# How a Nanobody Meets the Bacterial Ribosomal Protein uS11

A glutamate on a β-strand is the most telling feature of this site: it brings negative charge and strong hydrogen-bonding capacity to the middle of the surface a binder must cover. The target is uS11, a bacterial protein of the small ribosomal subunit, and the binder is a nanobody. Everything here is computed, not measured: structures are predicted, and the binding labels come from scores of their interfaces.

Target sequence: MGKKRVTTLSGIEEKTPSQVQEKKKKKISLPVARIYIKAKWNNTFATLTDENGNVYESISTGQIGFKGTKKSTPYAGSRVVEVLVERLKDYSIEKIKVFVNGFGPGRDSALKMLFSKELPIIMIEDITPVPFGGPTPPKVRRV
Starting nanobody: QVQLVESGGGLVQPGRSLRLSCAASGYDLSKGMNAWYRQAPGKQRELVASISMSGYTDYADSVKGRFTISRDNGKNTVYLQMNSLKPEDTAVYYCNVPAKDYWGQGTQVTVSS

Computed backbone of the complex, before any changes:
């Protein structure tokens, strides 16, 4: 059989589908993750760290577009956590420890959003600072 | 011993560009989030830009669209590309590793005609 070589006159190399690689997104290994929720009166923050104190992700209500008094709403707090949870998809996480600081308006909504996401949370701790000296006995006034 | 060294600052005219560099020694910048801060005379230090472990970036409103943070893990270096500079960008710029409280000595940027 007279096999004719198929040659394109343009000289363009054929782009083969064999360069289609199943590109798995390489997930960042984070076996034990810490999530810090800081609920200030005027803002809510969510921070992802490892056990060694390295900060991997940090989101605030201002960063995601809330302005003025809207930063201090329960809805803004839940949105901060929602954004953080989307970023967790880039990580391979086995266990999550949650730390909550403060009593701002975003606290409860942020926690509710976090729990709604079926994450492997093993612990929740309130780390809100106690005022210096803690509760103080009533002072005796002398006139 | 951890050191962060900023460079690339200087005096430039408004509308010009500068690229700041932060080279680290004694610490691997790929281990977490990196940030740039600035402090103008008589003002508090403010966050300018940050880059997360997974590559998300964030910017102060005053610099959005003009500044770009990037990272080269092979060189252990973080960059801040500053375009369309304004006089209000005049400050000392600091490289920072959040939560570790590692700071550089700062590099002065002055934007003046």

Numbering runs sequentially along each chain, so the nanobody numbers follow no antibody scheme. The glutamate is the target's E57, flanked on its strand by Y56 and S58. Nearby lie the loop residues I28, N52 to V55 and Y91, and the helix residues Q63, R87 and D90.

In the starting design, CDR2 covers most of this site. S52 and S54 hydrogen-bond to E57, M53 packs on I28, Y56 and Y91, and the nanobody's own Y56 packs on R87. CDR1 adds Y27, bonded to N54, and M33, paired backbone to backbone with V55. In CDR3, K100 reaches the backbone of N52. This design is the first current lead.

## 1. S52T, S54D and Y56V

What happens when three CDR2 residues change together? In the current lead, S52 hydrogen-bonds to and packs on the target's E57. S54 bonds to E57 through both backbone and side chain and packs on D90 and Y91. The binder's Y56 packs on R87.

Prediction: binding is greatly reduced, and the starting design remains the current lead. The model finds no reliable placement, so the new contacts cannot be read. A likely contributor is D54, whose negative charge would sit near E57 and D90, but the three mutations are not separated.

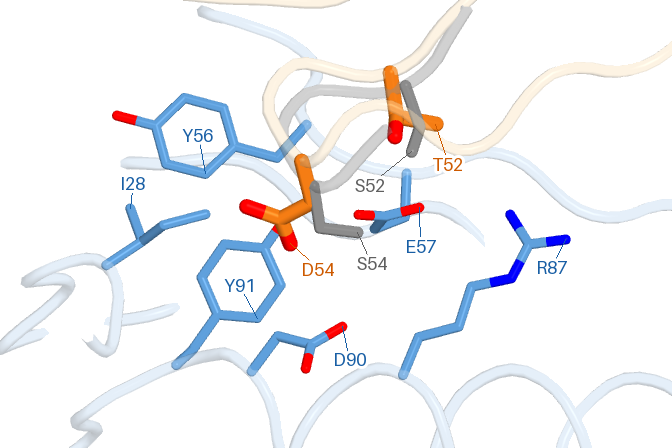
Close-up of S52T and S54D, laid onto the earlier design's pose, near the target's E57, D90 and Y91; old side chains gray, new ones orange, target residues blue. These views use one predicted model apiece and draw its polar contacts as dashes; the text follows the consensus of the predictions, so the two can differ.

## 2. Y27F and Y56P

How much do two binder tyrosines matter? Y27, in CDR1, hydrogen-bonds to the target's N54, while Y56, in CDR2, packs on R87. This variant removes a hydroxyl from the first and the whole aromatic ring from the second.

Prediction: the variant is inferior by the score, and the current lead stays in place. F27 makes only slight contact with N54, while P56 still packs on R87. The lost hydrogen bond probably contributes, since phenylalanine has no polar group to replace it, though the share owed to Y56P is unknown.

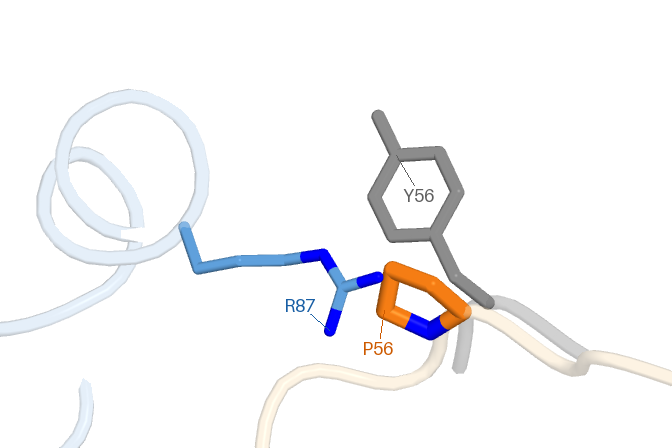
Close-up of Y56P beside the target's R87, with the old binder laid onto the new pose.

## 3. S52K and Y56W

Can larger side chains serve at these two CDR2 positions? S52 bonds to and packs on the target's E57, and the binder's Y56 packs on R87. Lysine would bring a positive charge towards a glutamate, and tryptophan would keep an aromatic ring.

Prediction: the pair is computed to be strongly unfavorable, so the current lead is unchanged. No trustworthy pose emerges. Opposite charge at 52 evidently does not rescue the variant; the added bulk at both positions is a plausible cause, but neither mutation is tested alone.

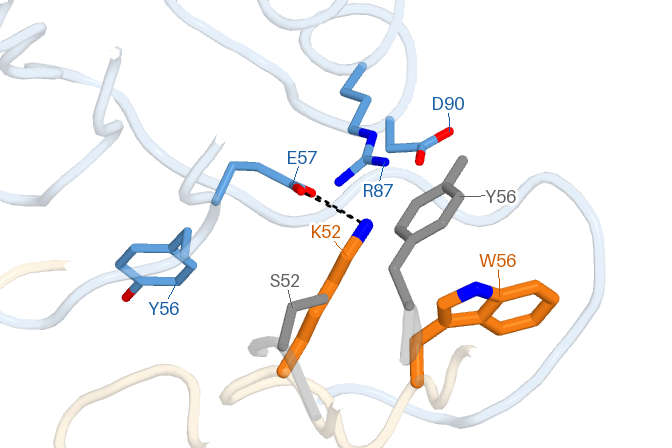
Close-up of S52K and Y56W with the target's Y56, E57, R87 and D90.

## 4. K100T

Does CDR3 need its lysine? The side chain of K100 hydrogen-bonds to the backbone of the target's N52. Threonine is shorter and uncharged, and this is the variant's only mutation.

Prediction: binding is improved, and the K100T variant becomes the current lead. T100 has no lasting contact with the target, and the neighboring A99 loses its packing on V55. The contacts therefore do not explain the gain.

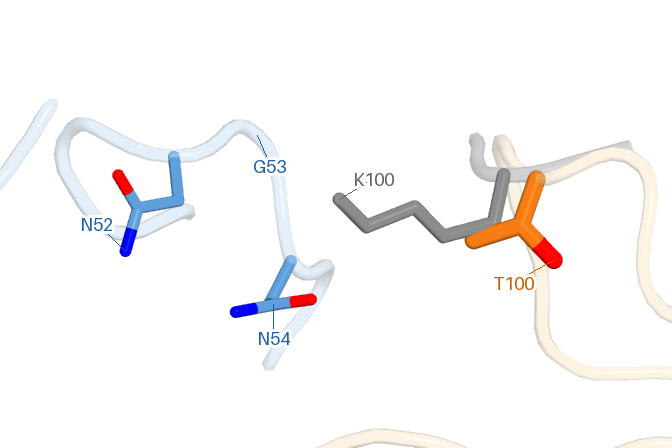
Close-up of K100T near the target's N52, G53 and N54.

## 5. M53V and A99G

What if two hydrophobic side chains shrink? M53, in CDR2, packs on the target's I28, Y56 and Y91 and pairs backbone to backbone with Y56. A99, in CDR3, has only light contact with G53 and V55.

Prediction: this variant is superior by the score and takes over as the current lead. V53 keeps the backbone pairing and the packing on I28 and Y56 but gives up Y91; G99 just grazes V55. The pose shifts, M33 now packs on Y56 and E57 as well, and the backbone of S54 gains a bond to Y91. Smaller side chains may allow this closer fit, though the two mutations cannot be credited separately.

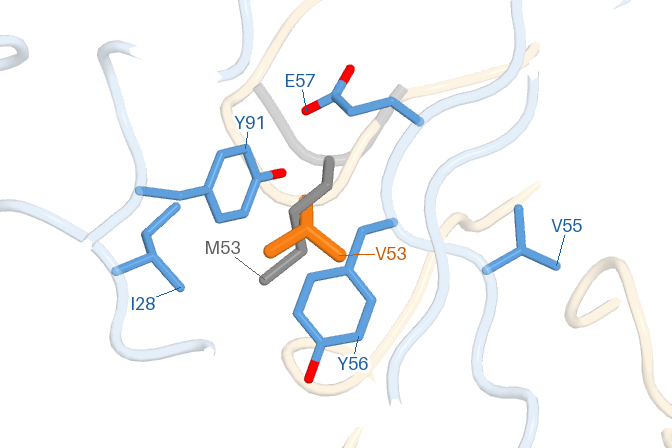
Close-up of M53V among the target's I28, V55, Y56, E57 and Y91.

## 6. S54K and T57Q

Would a positive charge suit position 54, next to two acidic target residues? S54 bonds to E57 through backbone and side chain, bonds to Y91 through its backbone, and packs on D90 and Y91. T57 has no lasting target contact.

Prediction: the double mutation is expected to weaken binding severely, and the current lead holds. The modelled complex is too uncertain to show what K54 or Q57 touches. Charge alone would favor lysine here, so its length is the likelier difficulty, with T57Q a possible contributor.

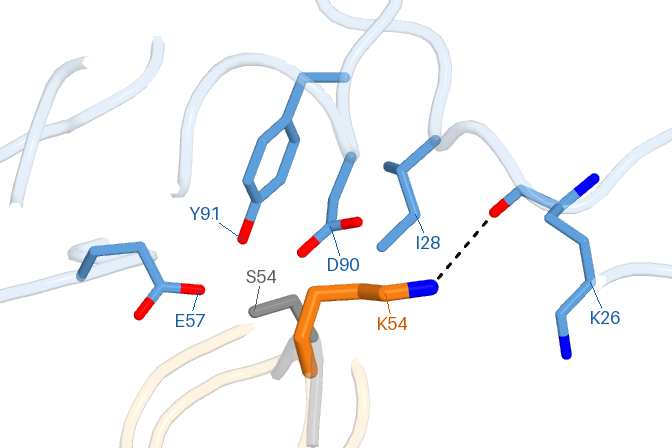
Close-up of S54K near the target's K26, I28, E57, D90 and Y91.

## 7. S52G, G55S and D101I

What does S52 contribute beyond its backbone? Its side chain bonds to the target's E57 and packs there. The other two mutated residues, G55 in CDR2 and D101 in CDR3, have no steady contact with the target.

Prediction: binding is greatly reduced, leaving the current lead as it was. G52 only brushes Y56 and E57, while S55 and I101 remain without steady contacts. The pose also shifts, costing M33 its packing on Y56 and D58 its packing on Q63. Losing the serine hydroxyl that can bond to E57 is a reasonable explanation, although three mutations arrive together.

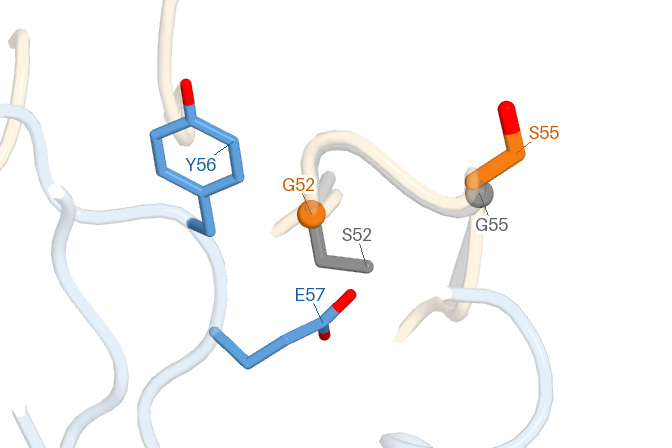
Close-up of S52G and G55S near the target's Y56 and E57.

## 8. M33L

Can leucine stand in for methionine in CDR1? M33 pairs backbone to backbone with the target's V55 and packs on V55, Y56, E57 and S58. The variant keeps a hydrophobic side chain but changes its shape.

Prediction: the mutation is predicted to diminish binding, and the current lead stays. L33 keeps the backbone pairing and the packing on V55, but no longer packs on the other three residues. With no other mutation present, the less flexible, branched side chain probably covers the strand less well in this background.

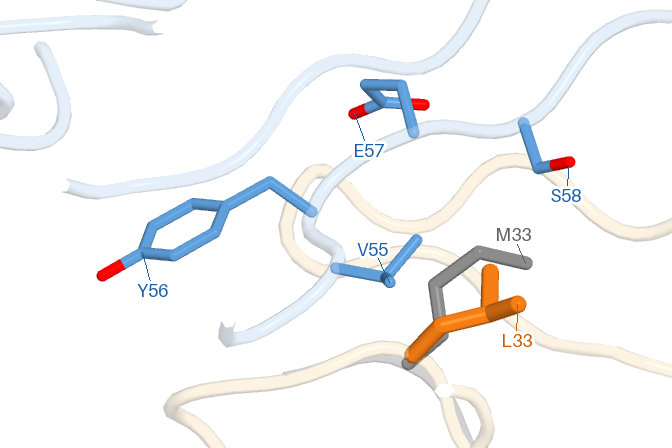
Close-up of M33L with the target's V55, Y56, E57 and S58.

## 9. D58N

Is the negative charge at position 58 useful? D58, in CDR2, packs on the target's Q63, a polar but uncharged residue. Asparagine has nearly the same size and removes the charge.

Prediction: binding is essentially unchanged, and the current lead is kept. N58 still packs on Q63, though the pose shifts somewhat. Similar size and polarity likely account for the tie, as Q63 offers no charge for an aspartate to pair with.

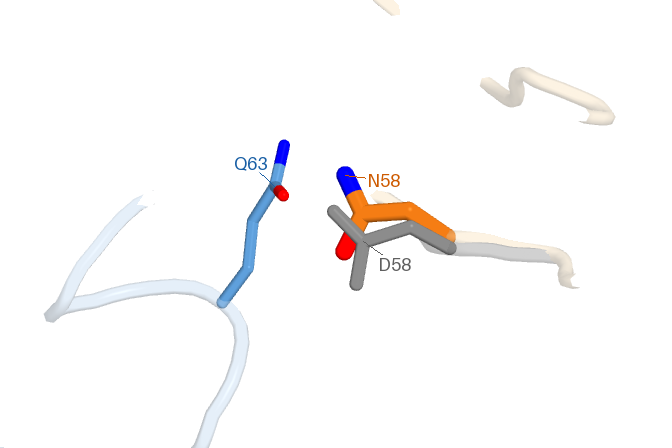
Close-up of D58N beside the target's Q63.

## 10. S54D, D58S and G99Y

How does the lead respond to changes in both CDR2 and CDR3? S54 bonds to E57 and to Y91 and packs on D90 and Y91. D58 packs on Q63, and G99 makes only faint contact with V55.

Prediction: the variant is far inferior by the score, so the current lead is unchanged. The prediction settles on no dependable arrangement. D54 would again bring negative charge near E57 and D90, a likely source of repulsion, but the large Y99 could matter just as much.

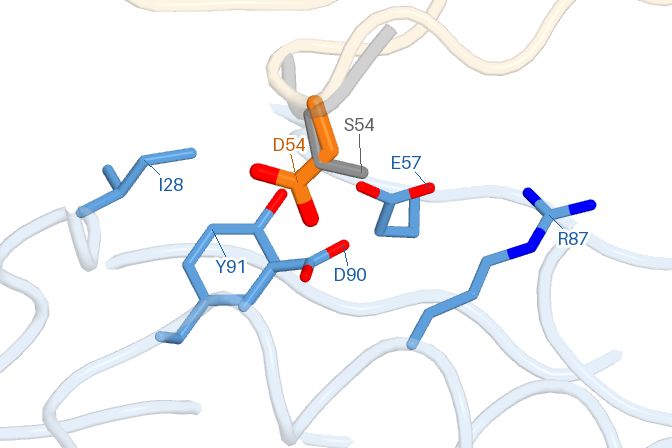
Close-up of S54D, laid onto the earlier design's pose, near the target's E57, R87, D90 and Y91.

## 11. D58N, T100K and D101N

What if asparagine at 58 joins two CDR3 mutations? D58 packs on the target's Q63, while T100 and D101 have no steady contact. T100K restores the lysine of the starting design.

Prediction: the combination is predicted to strengthen binding and becomes the current lead. K100 again bonds to the backbone of N52, N58 packs on Q63, and N101 stays without steady contact. The pose shifts, and S54 loses its backbone bond to Y91. Removing two negative charges and adding a positive one may suit the acidic E57 and D90, but the gain belongs to the set; D58N alone made no difference in the previous lead.

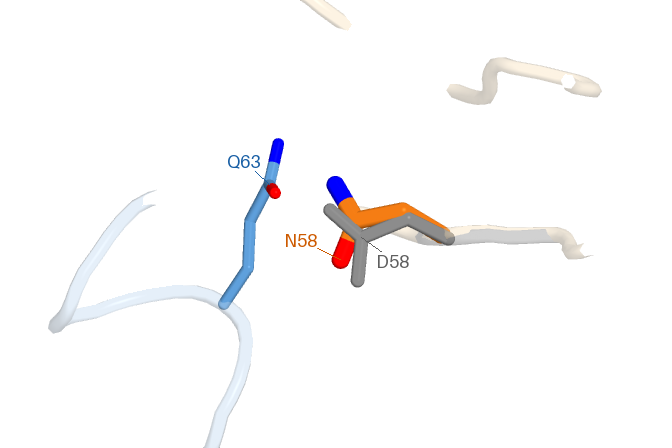
Close-up of D58N beside the target's Q63 in the three-mutation variant.

## 12. M33L

Does the same leucine mutation behave alike in the new background? M33 still pairs with the backbone of the target's V55 and packs on V55, Y56, E57 and S58.

Prediction: binding is unchanged within the resolution of the score, so the current lead keeps M33. L33 holds the backbone pairing and packs on V55, E57 and S58, missing only Y56. It retains more of the strand contact than in the earlier background, which may be why the penalty disappears.

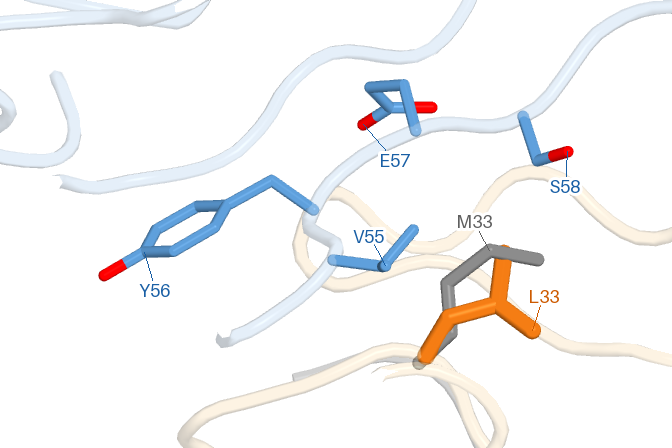
Close-up of M33L with the target's V55, Y56, E57 and S58 in the later background.

## 13. S52E and V53L

Can CDR2 carry an acid at 52 and a longer hydrophobic residue at 53? S52 bonds to and packs on the target's E57. V53 packs on I28 and Y56 and pairs with the backbone of Y56.

Prediction: the pair is computed to be highly unfavorable, and the current lead remains. No stable picture of the interface results. E52 would set one glutamate against another, so charge repulsion is a likely factor; the effect of V53L cannot be isolated.

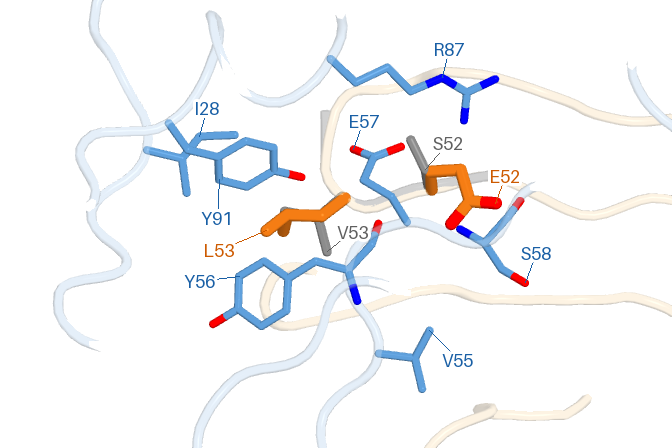
Close-up of S52E and V53L, laid onto the earlier design's pose, near the target's I28, Y56, E57 and R87.

## 14. Y27Q and V53F

Could glutamine replace the CDR1 tyrosine while an aromatic ring fills position 53? Y27 hydrogen-bonds to the target's N54. V53 packs on I28 and Y56 and pairs with the backbone of Y56.

Prediction: this variant is predicted to weaken binding greatly, and the current lead stands. F53 keeps the backbone pairing and adds packing on Y91, but Q27 merely grazes N54, and in the shifted pose M33 loses Y56 and E57. The larger ring may disturb its surroundings even as it gains a contact, though the lost Y27 bond could also be responsible.

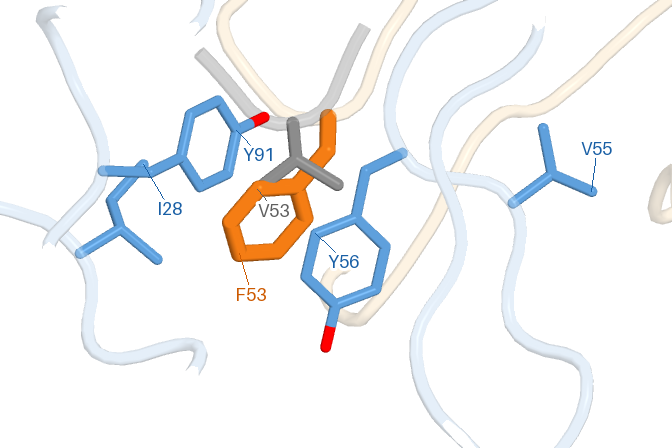
Close-up of V53F with the target's I28, V55, Y56 and Y91.

## 15. S54Y, Y56W and K100T

What do two large aromatic residues do in CDR2 when CDR3 also loses its lysine? S54 bonds to E57 and packs on D90 and Y91. The binder's Y56 packs on R87, and K100 bonds to the backbone of N52.

Prediction: binding is greatly reduced, and the current lead is retained. The new contacts cannot be assigned with any confidence. Replacing a small serine with tyrosine probably crowds the site, but the design contains two other mutations.

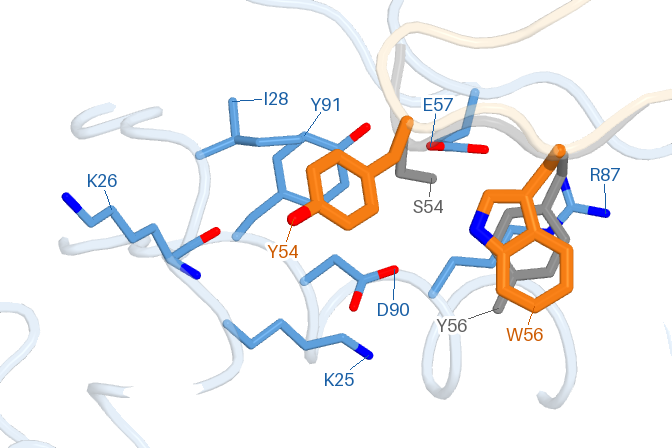
Close-up of S54Y and Y56W, laid onto the earlier design's pose, near the target's E57, R87, D90 and Y91.

## 16. K31R

Does the kind of positive side chain at position 31 matter? K31, in CDR1, lies at the edge of the interface, with only light contact to the target's N54 and Y56. Arginine keeps the charge.

Prediction: the score shows no meaningful change, and the current lead is kept. R31 lightly touches N52 as well as N54 and Y56, in a slightly shifted pose. Conserved charge and weak contact both fit this neutral result.

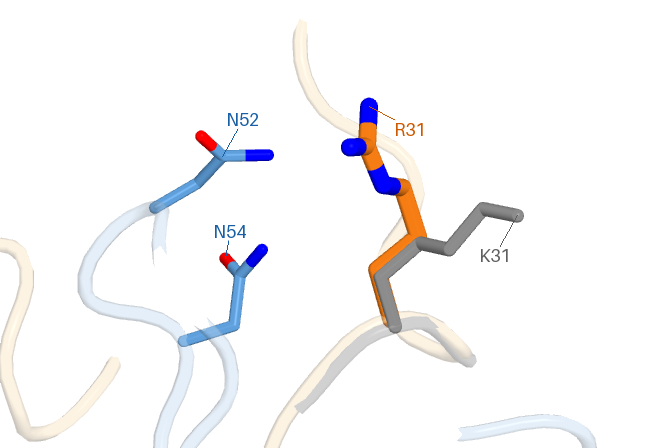
Close-up of K31R near the target's N52 and N54.

## 17. S54H and Y56K

How do histidine at 54 and lysine at 56 suit the helix side of the site? S54 bonds to the target's E57 and packs on D90 and Y91, and the binder's Y56 packs on R87.

Prediction: the variant is far inferior by the score, so the current lead does not change. The modelled contacts are too unsure to interpret. K56 would place a positive charge near R87, where repulsion is likely, while H54 is bulkier than serine; their effects are not separated.

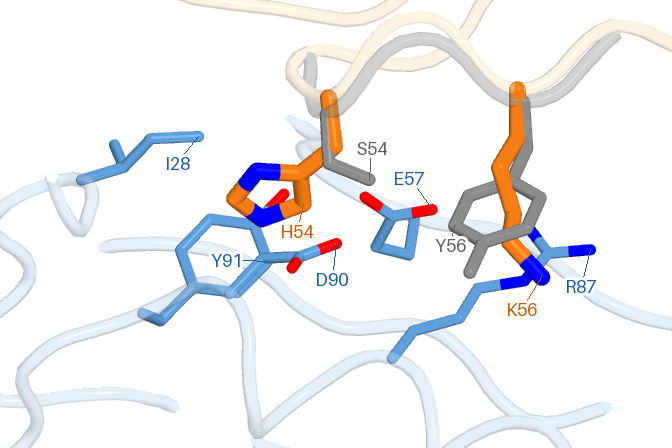
Close-up of S54H and Y56K, laid onto the earlier design's pose, near the target's E57, R87, D90 and Y91.

## 18. K31R, G32S and M33L

Can three neighboring CDR1 residues change at once? K31 has light contact with the target's N54 and Y56, and G32 with V55. M33 pairs with the backbone of V55 and packs on V55, Y56, E57 and S58.

Prediction: binding is neither improved nor reduced to any clear degree, and the current lead is retained. R31 now bonds to Y56 and to the backbone of S29 and packs on Y56, while S32 still only skims V55. L33 keeps its backbone pairing but loses packing on Y56. The gains from arginine and that loss may offset each other.

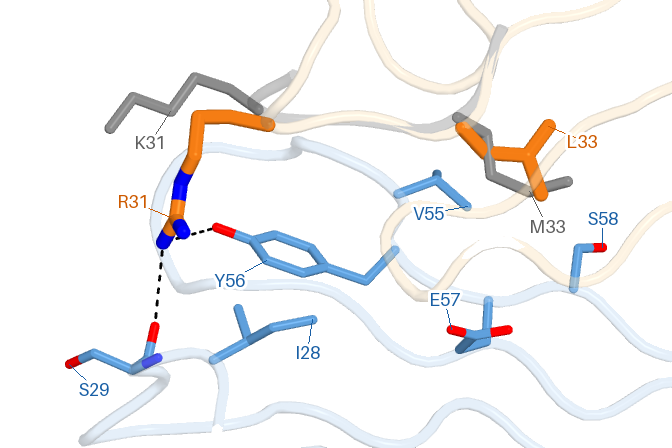
Close-up of K31R and M33L with the target's S29, V55, Y56, E57 and S58.

## The final design and what this target wants

The best design overall is the variant from trial 11. It differs from the start by M53V, D58N, A99G and D101N, and its predicted binding is greatly improved.

Final nanobody: QVQLVESGGGLVQPGRSLRLSCAASGYDLSKGMNAWYRQAPGKQRELVASISVSGYTNYADSVKGRFTISRDNGKNTVYLQMNSLKPEDTAVYYCNVPGKNYWGQGTQVTVSS

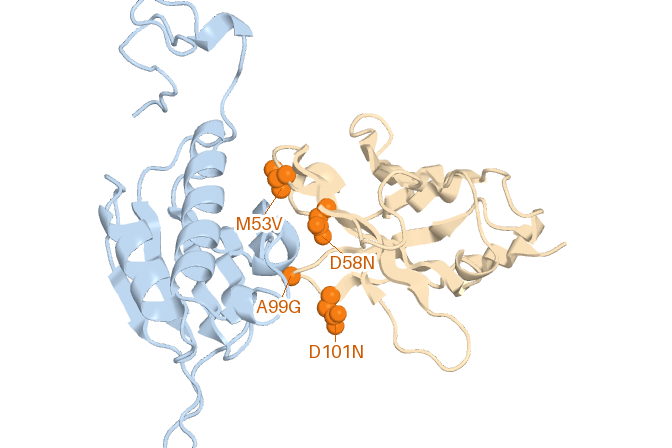
The whole final complex, with the target pale blue, the binder pale orange and the side chains that differ from the start as orange spheres.

The predictions favor a compact, polar CDR2 against E57. Small serines at 52 and 54 can both bond to it, and every replacement tried at either position falls in a greatly weakened variant. Those replacements always came with other mutations, so the advice is strong but not proven residue by residue. Acidic side chains here carry a clear charge risk, and bulky ones probably crowd the site.

Between the serines, position 53 wants a modest hydrophobic side chain against I28 and Y56. Valine appears in the leads, while leucine and phenylalanine appear only in weakened combinations. At 56, tyrosine against R87 is the safest choice: valine, proline, tryptophan and lysine all occur in losing variants, never alone.

In CDR1, the predictions favor keeping Y27 for its bond to N54, and a flexible hydrophobic residue at 33 along the strand. Methionine is the safer choice there, since leucine's cost depends on the background. Position 31 accepts either lysine or arginine.

At 58, a small polar residue facing Q63 is enough, and the charge is dispensable. CDR3 is harder to read. Glycine at 99 and asparagine at 101 belong to improved sets, but neither was tested alone. Position 100 depends on context: threonine helped in the starting design, yet lysine returned in the best one.